Designing a small binder for a nuclear transport factor 2 family protein

Target, a nuclear transport factor 2 family protein from Rubrobacter (possibly one domain of it): MYRLFAERDDGGLRRLFDPGVEWVQMEGFPGGGRYVGADAIFGGAFAGLREDWEGWRAIVERYLDAGESVVALGFYEGTHRGTGRPMRAEFAHLVELGDGRIVRFVQYTDTFKQAEAAGLIREGRA
Starting binder, a 64-residue miniprotein: MDDEDEEELDELSEILEELYKKSGGNFEFYVRDGNKLMSFEEAAEKAKGDIRLLLLLIVAALTQ

Folding the sequences together gives this model.
């Protein structure tokens, strides 16, 4: 989905974002890192989600209106294509708004769940 | 009352609808409001006239 936005959209979808929008996904999450600007977001933030995970979805259970910010609470689900292991991880998304645009997005989630399902957690002695 | 605000809301509503249609109806986002799980249609209807809620729903759709 997000690659389709980057491949097809020009001005309309970019208007959703402030020109200097900051988009933060947790380190360890697929595409984890900090992105500034819509081009950076579409170019990197969603990398590997559908390619590496079957049935990937984000389910928002609740949102909280915090004035110029909104917090979405929910969970991710998916099955890693390489391991066949299921993943379910709770998230919170902080979305900061200004002048009818997204100025900042911050994801908080349990990245251990994605890493474990992807087979990146080693069993061993410290 | 403000033509610019209403036009902006219409554009955002069209974007959200386009996202839903392009998914083929296979992305799921249900927003619980109080003690109720909301479908896409219920959430979108509740977000009419509220640019913050529309943007939140669009972000949720983008993360699926």
């Amino acid at each position: 989905m997000y690659r389709l936005f980057a491949e097809r959209d020009d001005g309309g979808l970019r208007r959703l974002f402030d020109p200097g929008v900051e988009w933060v996904q947790m380190e360890g999450f697929p595409g984890g890192g900090r992105y500034v600007g819509a081009d950076a977001i579409f170019g990197g933030a969603f990398a590997g989600l559908r390619e590496d995970w079957e049935g990937w979805r984000a389910i928002v259970e609740r949102y909280l209106d915090a004035g110029e910010s909104v917090v979405a609470l929910g969970f991710y689900e998916g099955t890693h294509r390489g391991t066949g292991r299921p993943m379910r991880a709770e998230f919170a998304h902080l979305v900061e708004l200004g002048d009818g645009r997204i100025v900042r997005f911050v994801q908080y989630t349990d990245t251990f769940k994605q890493a474990e399902a992807a087979g990146l957690i080693r069993e061993g002695r410290a | 009352m403000d033509d610019e605000d209403e036009e902006e809301l219409d554009e955002l509503s069209e974007i959200l609808e386009e996202l839903y249609k392009k998914s083929g109806g296979n992305f799921e986002f249900y927003v619980r409001d109080g003690n109720k799980l909301m479908s896409f249609e219920e959430a979108a209807e509740k977000a009419k006239g509220d640019i913050r809620l529309l943007l939140l729903l669009i972000v949720a759709a983008l993360t699926q």

The site on the target is built mainly from strands, with helix and loop residues around its rim. Much of it is nonpolar: L13, L16, W23, V60, V70, V95, L97 and F105 all offer greasy surface. Polar groups sit among them, notably Q25, Y76, H93 and Q107, and there are charges at R50, R57, E61 and D65. A binder therefore has to match both kinds of surface.

Everything below, structures and changes in binding alike, is computed; nothing has been measured. Each variant carries two mutations and is compared with the parent, the best design so far. A variant predicted to bind better becomes the new parent; otherwise the parent stays. For the starting binder, the model finds no placement on the target that can be trusted, so its contacts are unknown.

The first variant combines S to P at position 23, in helix 1, with Y to A at position 30, in the first strand. What the old serine and tyrosine touch cannot be said. For binding to the target, the pair is predicted to be detrimental, and the parent stays. The variant has no trustworthy placement either, so contacts cannot explain the result. One possible reason is that alanine gives up nearly all of tyrosine's bulk and its aromatic ring.

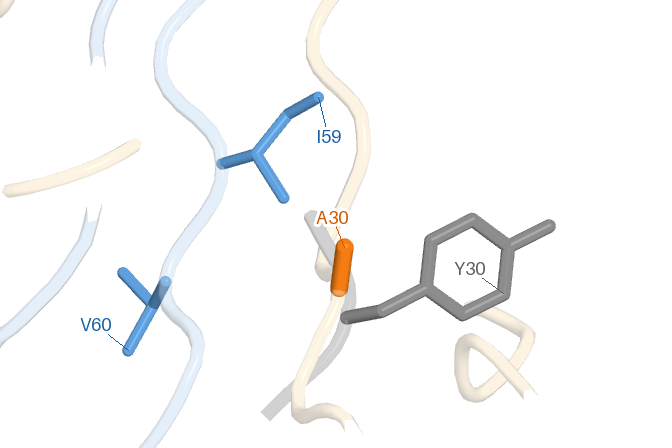
Y to A at position 30, with the old side chain in gray, the new one in orange and the target's I59 and V60 in blue. Each close-up shows one of several predicted models, with close polar atoms joined by dashes; the text goes by what most predictions agree on, which may be fewer bonds.

The next variant has V to I at position 31, in the first strand, and R to K at position 52, in helix 3. The parent's contacts are still unknown here. The pair is worth a look, because it doesn't move predicted binding to the target; the parent stays. This time the model does give contacts. I31 rests against V60, while K52 forms a salt bridge with D65, lies along V70 and hydrogen-bonds to the backbone of G67. Arginine and lysine are both positively charged, which may be why little changes.

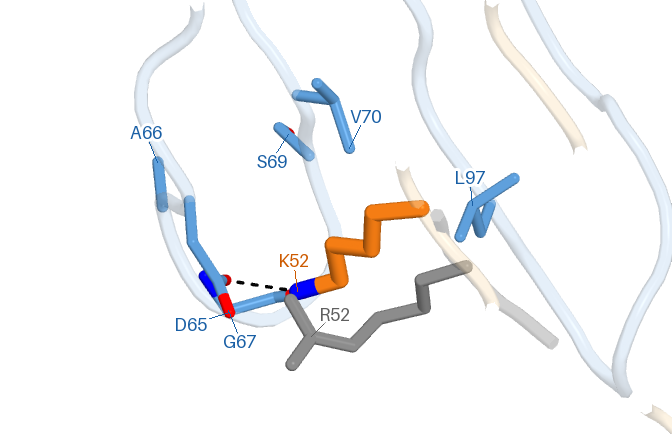
R to K at position 52, with the target's D65, A66, G67, S69, V70 and L97.

Now helix 3 takes two mutations, L to W at position 56 and L to M at position 62. Neither leucine has a known contact in the parent. With this pair, the binder is predicted to grip the target worse, and it is not carried forward. The new side chains have no reliable placement, so the cause stays open, though tryptophan is much larger than leucine and may be hard to fit.

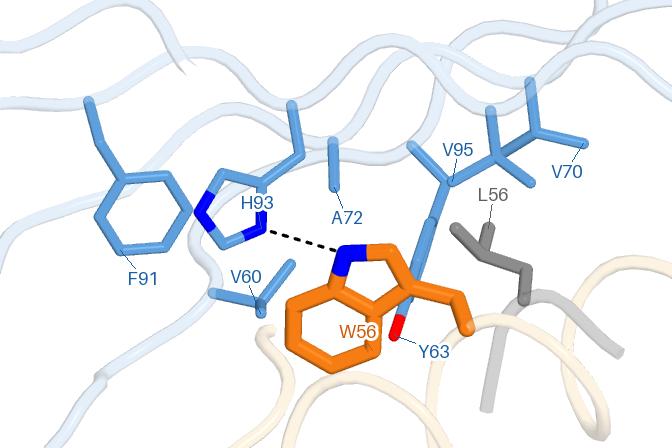
L to W at position 56, with the target's V60, Y63, V70, A72, F91, H93 and V95.

The next variant changes E to P at position 28, in the loop before the first strand, and R to V at position 52. Again, the old contacts are unknown. The pair is favorable for binding, by prediction, and this variant becomes the parent. P28 sits against R57, and its backbone hydrogen-bonds with that of A58. V52 lies against Y63, D65 and V70. A nonpolar valine plausibly suits Y63 and V70, but the two mutations are not tested apart.

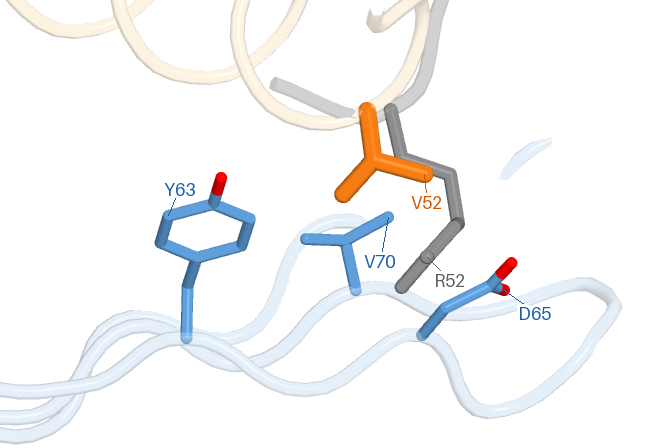
R to V at position 52, with the target's Y63, D65 and V70.

Position 28 changes again, from P to W, together with E to W at position 14 in helix 1. In the parent, P28 has its contact with R57 and its backbone bond with A58, while E14 has no lasting contact with the target. The variant binds the target worse, probably, so the parent stays. Neither tryptophan can be placed with confidence. Perhaps so large a side chain is awkward where the compact proline sat, but E14W could equally be at fault.

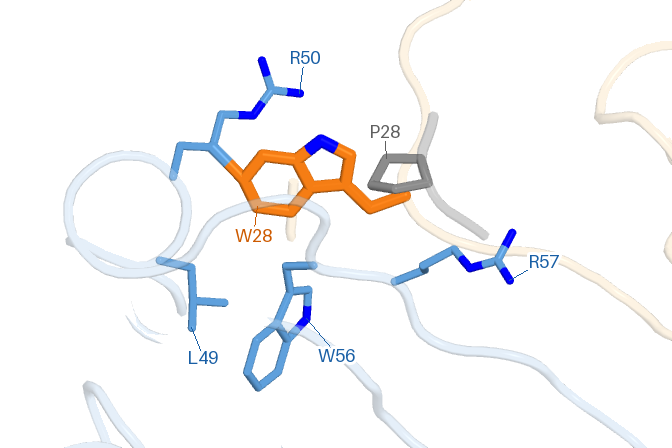
P to W at position 28, with the target's L49, R50, W56 and R57.

The following variant pairs S to Y at position 23 with F to I at position 29, in the first strand. S23 has no lasting contact in the parent, whereas F29 lies against A58 and V60. The variant's grip on the target is predicted to be tighter than before, and it becomes the parent. Yet Y23 only grazes Y2, and I29 keeps just a faint contact with A58. Elsewhere, L62 now meets F46, and Q64 hydrogen-bonds to W56. The contacts at the mutated positions do not explain the gain.

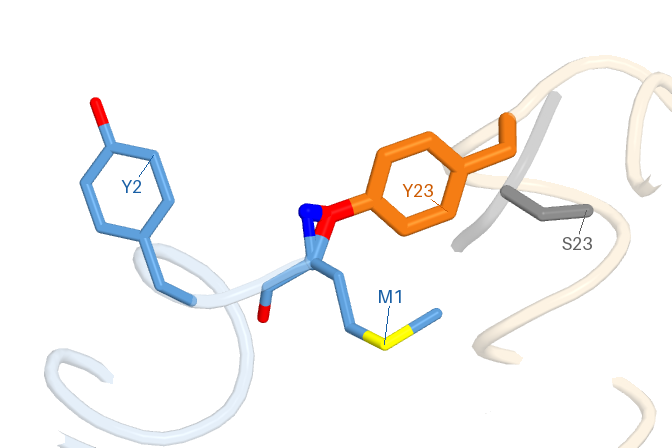
S to Y at position 23, with the target's M1 and Y2.

Next come K to G at position 22, near the end of helix 1, and D to N at position 50, in the loop leading into helix 3. K22 lies against L4, and D50 hydrogen-bonds to Y63. For binding to the target, the pair is predicted to be neutral, and the parent stays. G22 loses L4, while N50 keeps the bond to Y63. Asparagine is polar like aspartate, which fits the kept bond, and the L4 contact may simply count for little.

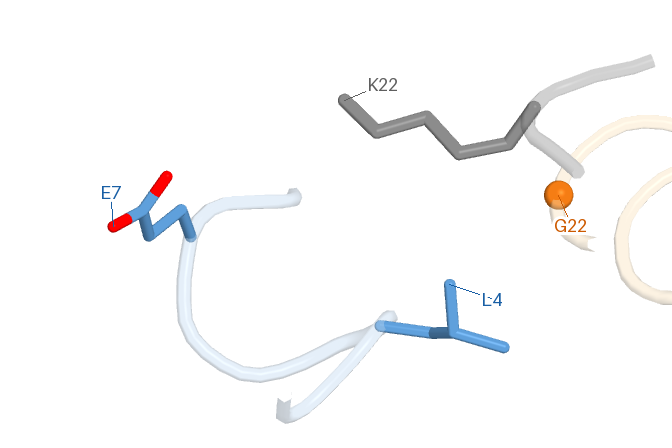
K to G at position 22, with the target's L4 and E7.

Two mutations near the start of helix 1 follow: D to E at position 5 and E to F at position 8. In the parent, neither residue has a lasting contact with the target. The pair is worth a look, because it is predicted to improve binding to the target, and the variant becomes the parent. F8 now rests against L16, L97 and G100, and L62 reaches L13. E5 still touches nothing for long. A nonpolar aromatic ring suits the leucines better than a charged glutamate would, so F8 is the likelier source of the gain, though it is not tested alone.

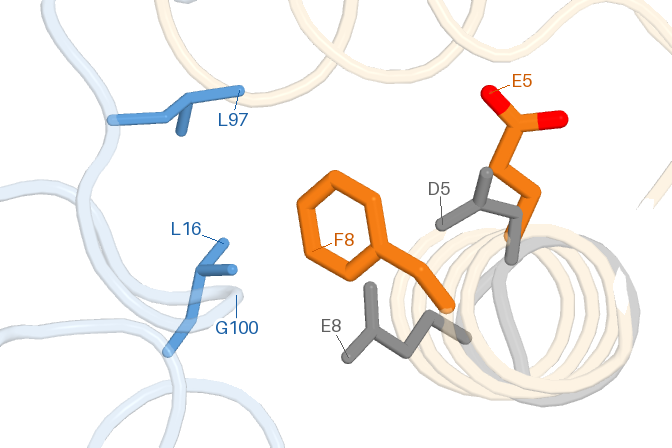
D to E at position 5 and E to F at position 8, with the target's L16, L97 and G100.

In helix 3, L to V at position 56 is joined by T to Q at position 63. L56 lies against V60 and Y63, and T63 against F105. With these mutations, the binder is predicted to grip the target better, and the variant becomes the parent. V56 keeps both neighbors and adds A72. Q63 trades F105 for hydrogen bonds to Q25, Y76 and H93. Some contacts elsewhere are lost, including L55 with V95. Glutamine's polar side chain plausibly satisfies polar groups that threonine did not reach, but V56 may share the credit.

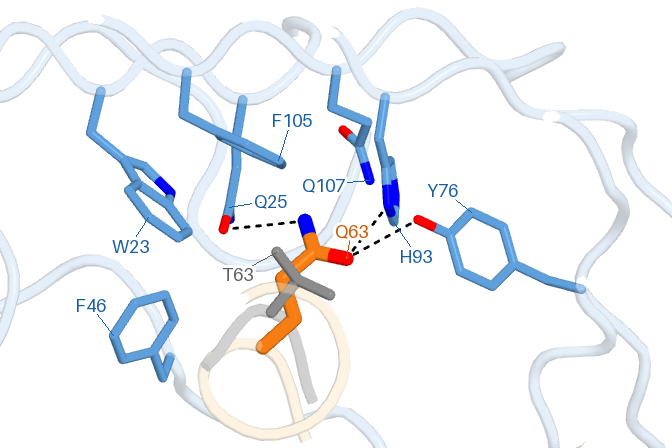
T to Q at position 63, with the target's W23, Q25, F46, Y76, H93, F105 and Q107.

Position 62 returns with L to M, alongside D to S at position 2, in the loop at the binder's start. L62 now lies against L13, W23 and F46, while D2 has no lasting contact. The pair is neutral for binding, by prediction, and the parent stays. M62 keeps L62's neighbors and also meets F5 and F17; S2 touches nothing for long. Leucine and methionine are both nonpolar and similar in size, so the swap is mild.

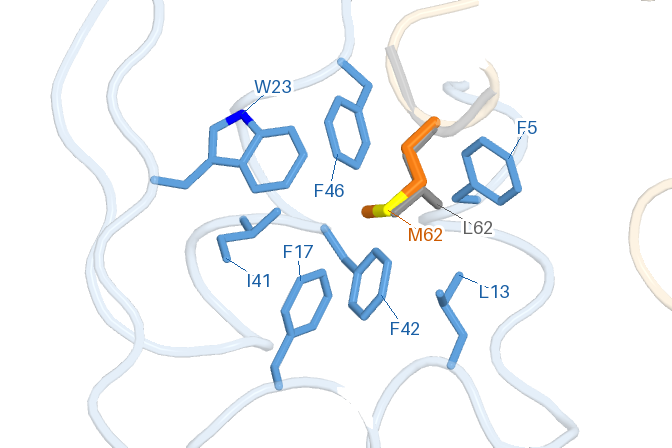
L to M at position 62, with the target's F5, L13, F17, W23, I41, F42 and F46.

The next variant exchanges polarity in two places in helix 3: L to Q at position 55 and Q to M at position 63. L55 lies against L97 and I102, and Q63 holds its hydrogen bonds to Q25, Y76 and H93. The variant binds the target worse, probably, so the parent stays. Q55 keeps L97 but loses I102. M63 gains several neighbors, F105 and Q107 among them, but methionine cannot replace the lost hydrogen bonds. Either mutation, or both, could account for the result.

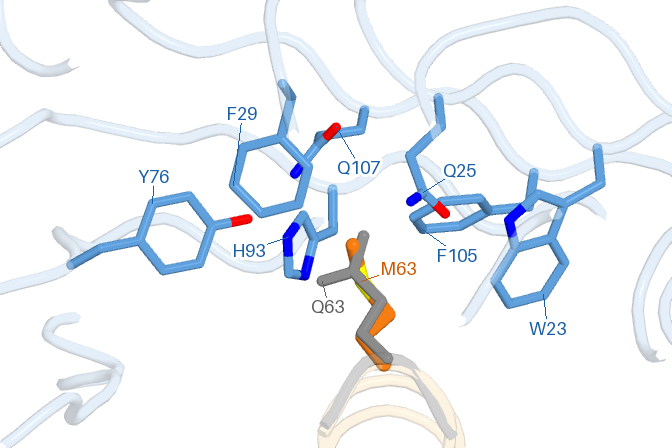
Q to M at position 63, with the target's W23, Q25, F29, Y76, H93, F105 and Q107.

Helix 3 is also the place for V to Y at position 56 and I to M at position 58. V56 rests against V60, Y63 and A72, and I58 makes only slight contact with L16. The variant's grip on the target is predicted to be far looser than before, and the parent stays. Y56 loses Y63 but gains H93, including a hydrogen bond, and M58 sits more firmly against L16. F8 loses its own contact with L16. Tyrosine is much bulkier than valine, so a poor fit is a reasonable guess, but the contacts alone do not account for so large a drop.

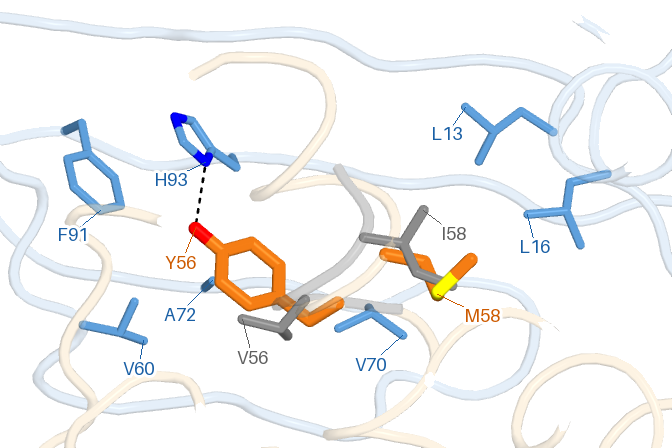
V to Y at position 56 and I to M at position 58, with the target's L13, L16, V60, V70, A72, F91 and H93.

L to V at position 55 now comes with L to M at position 62. L55 lies against L97 and I102, and L62 against L13, W23 and F46. For binding to the target, the pair is predicted to be neutral, and the parent stays. V55 turns to V70 and V95 instead, while M62 drops L13 and picks up F5, F17 and F42. Both positions stay nonpolar, which may be why the change is tolerated.

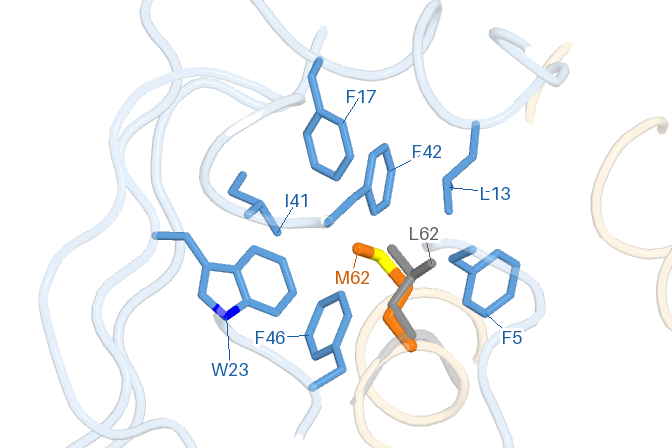
L to M at position 62, with the target's F5, L13, F17, W23, I41, F42 and F46.

The same L to M at position 62 appears with D to E at position 10, in helix 1. D10 of the binder has no lasting contact, and L62 has its usual three neighbors. The pair is worth a look, because it doesn't move predicted binding to the target; the parent stays. M62 keeps all three and adds F17, while Q64 loses its bond to W56. E10 remains without contact and carries the same charge as aspartate, so little change there is unsurprising.

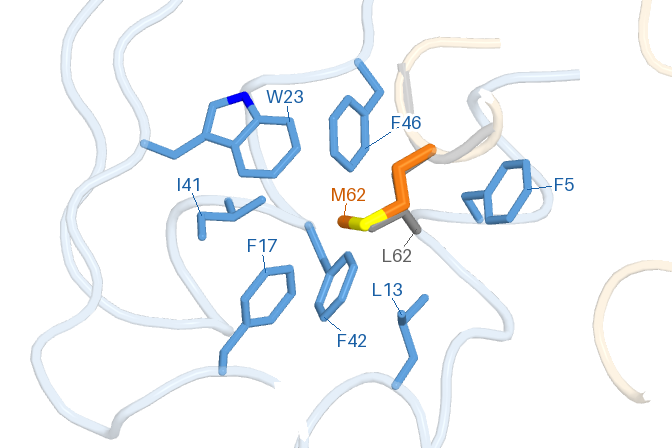
L to M at position 62 alongside D to E at position 10, with the target's F5, L13, F17, W23, I41, F42 and F46.

F to I at position 27, in the loop before the first strand, is paired with L to F at position 37, in the second strand. F27 has no lasting contact, and L37 lies against I59. With this pair, the binder is predicted to grip the target about the same, and the parent stays. F37 still meets I59, and I27 touches nothing for long. Leucine and phenylalanine are both nonpolar, so either can plausibly serve beside isoleucine.

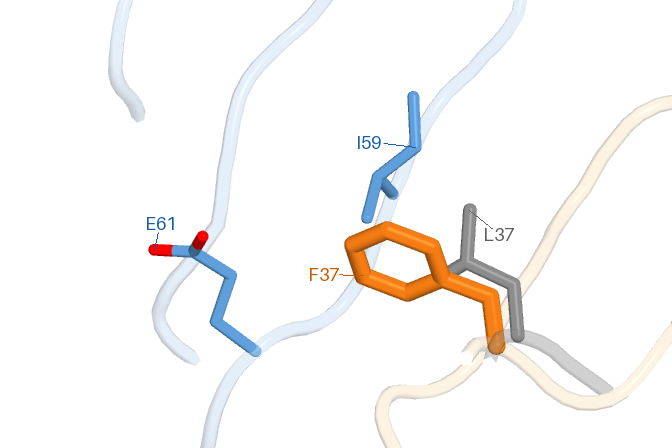
L to F at position 37, with the target's I59 and E61.

V to E at position 31 is combined with D to E at position 50. V31 rests against V60, and D50 has only a slight contact with Y63. The pair is strongly unfavorable for binding, by prediction, and the parent stays. Neither glutamate keeps a lasting contact, the whole binder shifts on the target, and P28 loses R50, W56 and R57. A charged side chain is a poor match for V60, which makes E31 the likelier culprit, though D50E is not ruled out.

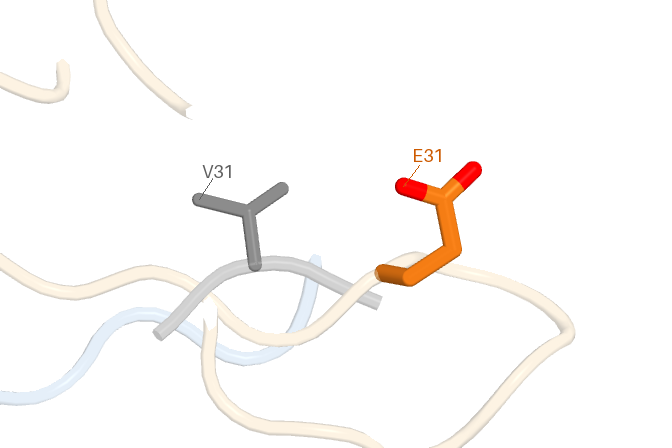
V to E at position 31, with no target residue close enough to be drawn.

The best design overall is therefore the variant that brought in V56 and Q63. It is predicted to bind far better than the starting binder, and the model now places it on the target with confidence.

Final binder: MDDEEEEFLDELSEILEELYKKYGGNFPIYVRDGNKLMSFEEAAEKAKGDIVLLLVLIVAALQQ

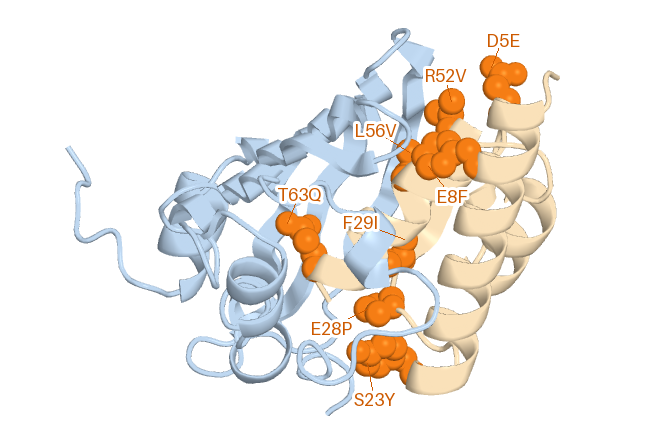
The whole final complex, with the target in pale blue, the binder in pale orange and the side chains that differ from the start as orange spheres.

What does this target want from a binder? The predictions favor a nonpolar helix 3. Position 52 does well with valine beside Y63 and V70. Position 55 accepts leucine or valine, while glutamine there came with a loss. Position 56 favors a compact valine against V60, Y63 and A72; tryptophan and tyrosine both came with losses, always in company with another mutation. Position 62 takes leucine or methionine among L13, W23 and F46. Position 63 is the polar exception: glutamine meets Q25, Y76 and H93, and methionine gives those bonds up.

In helix 1, phenylalanine at position 8 suits L16 and L97. In the first strand, position 31 should stay nonpolar against V60, where valine and isoleucine both serve, and R32 pairs its charge with E61. Position 30 probably wants its tyrosine, which lies against R57 and I59. Proline at position 28 fits beside R50, W56 and R57, and tryptophan looks like a poor substitute. What to avoid, then, is charge facing V60, large aromatic rings at position 56, and the loss of polar partners for Q25, Y76 and H93. Because the mutations came in pairs, these remain leanings to be tested one at a time.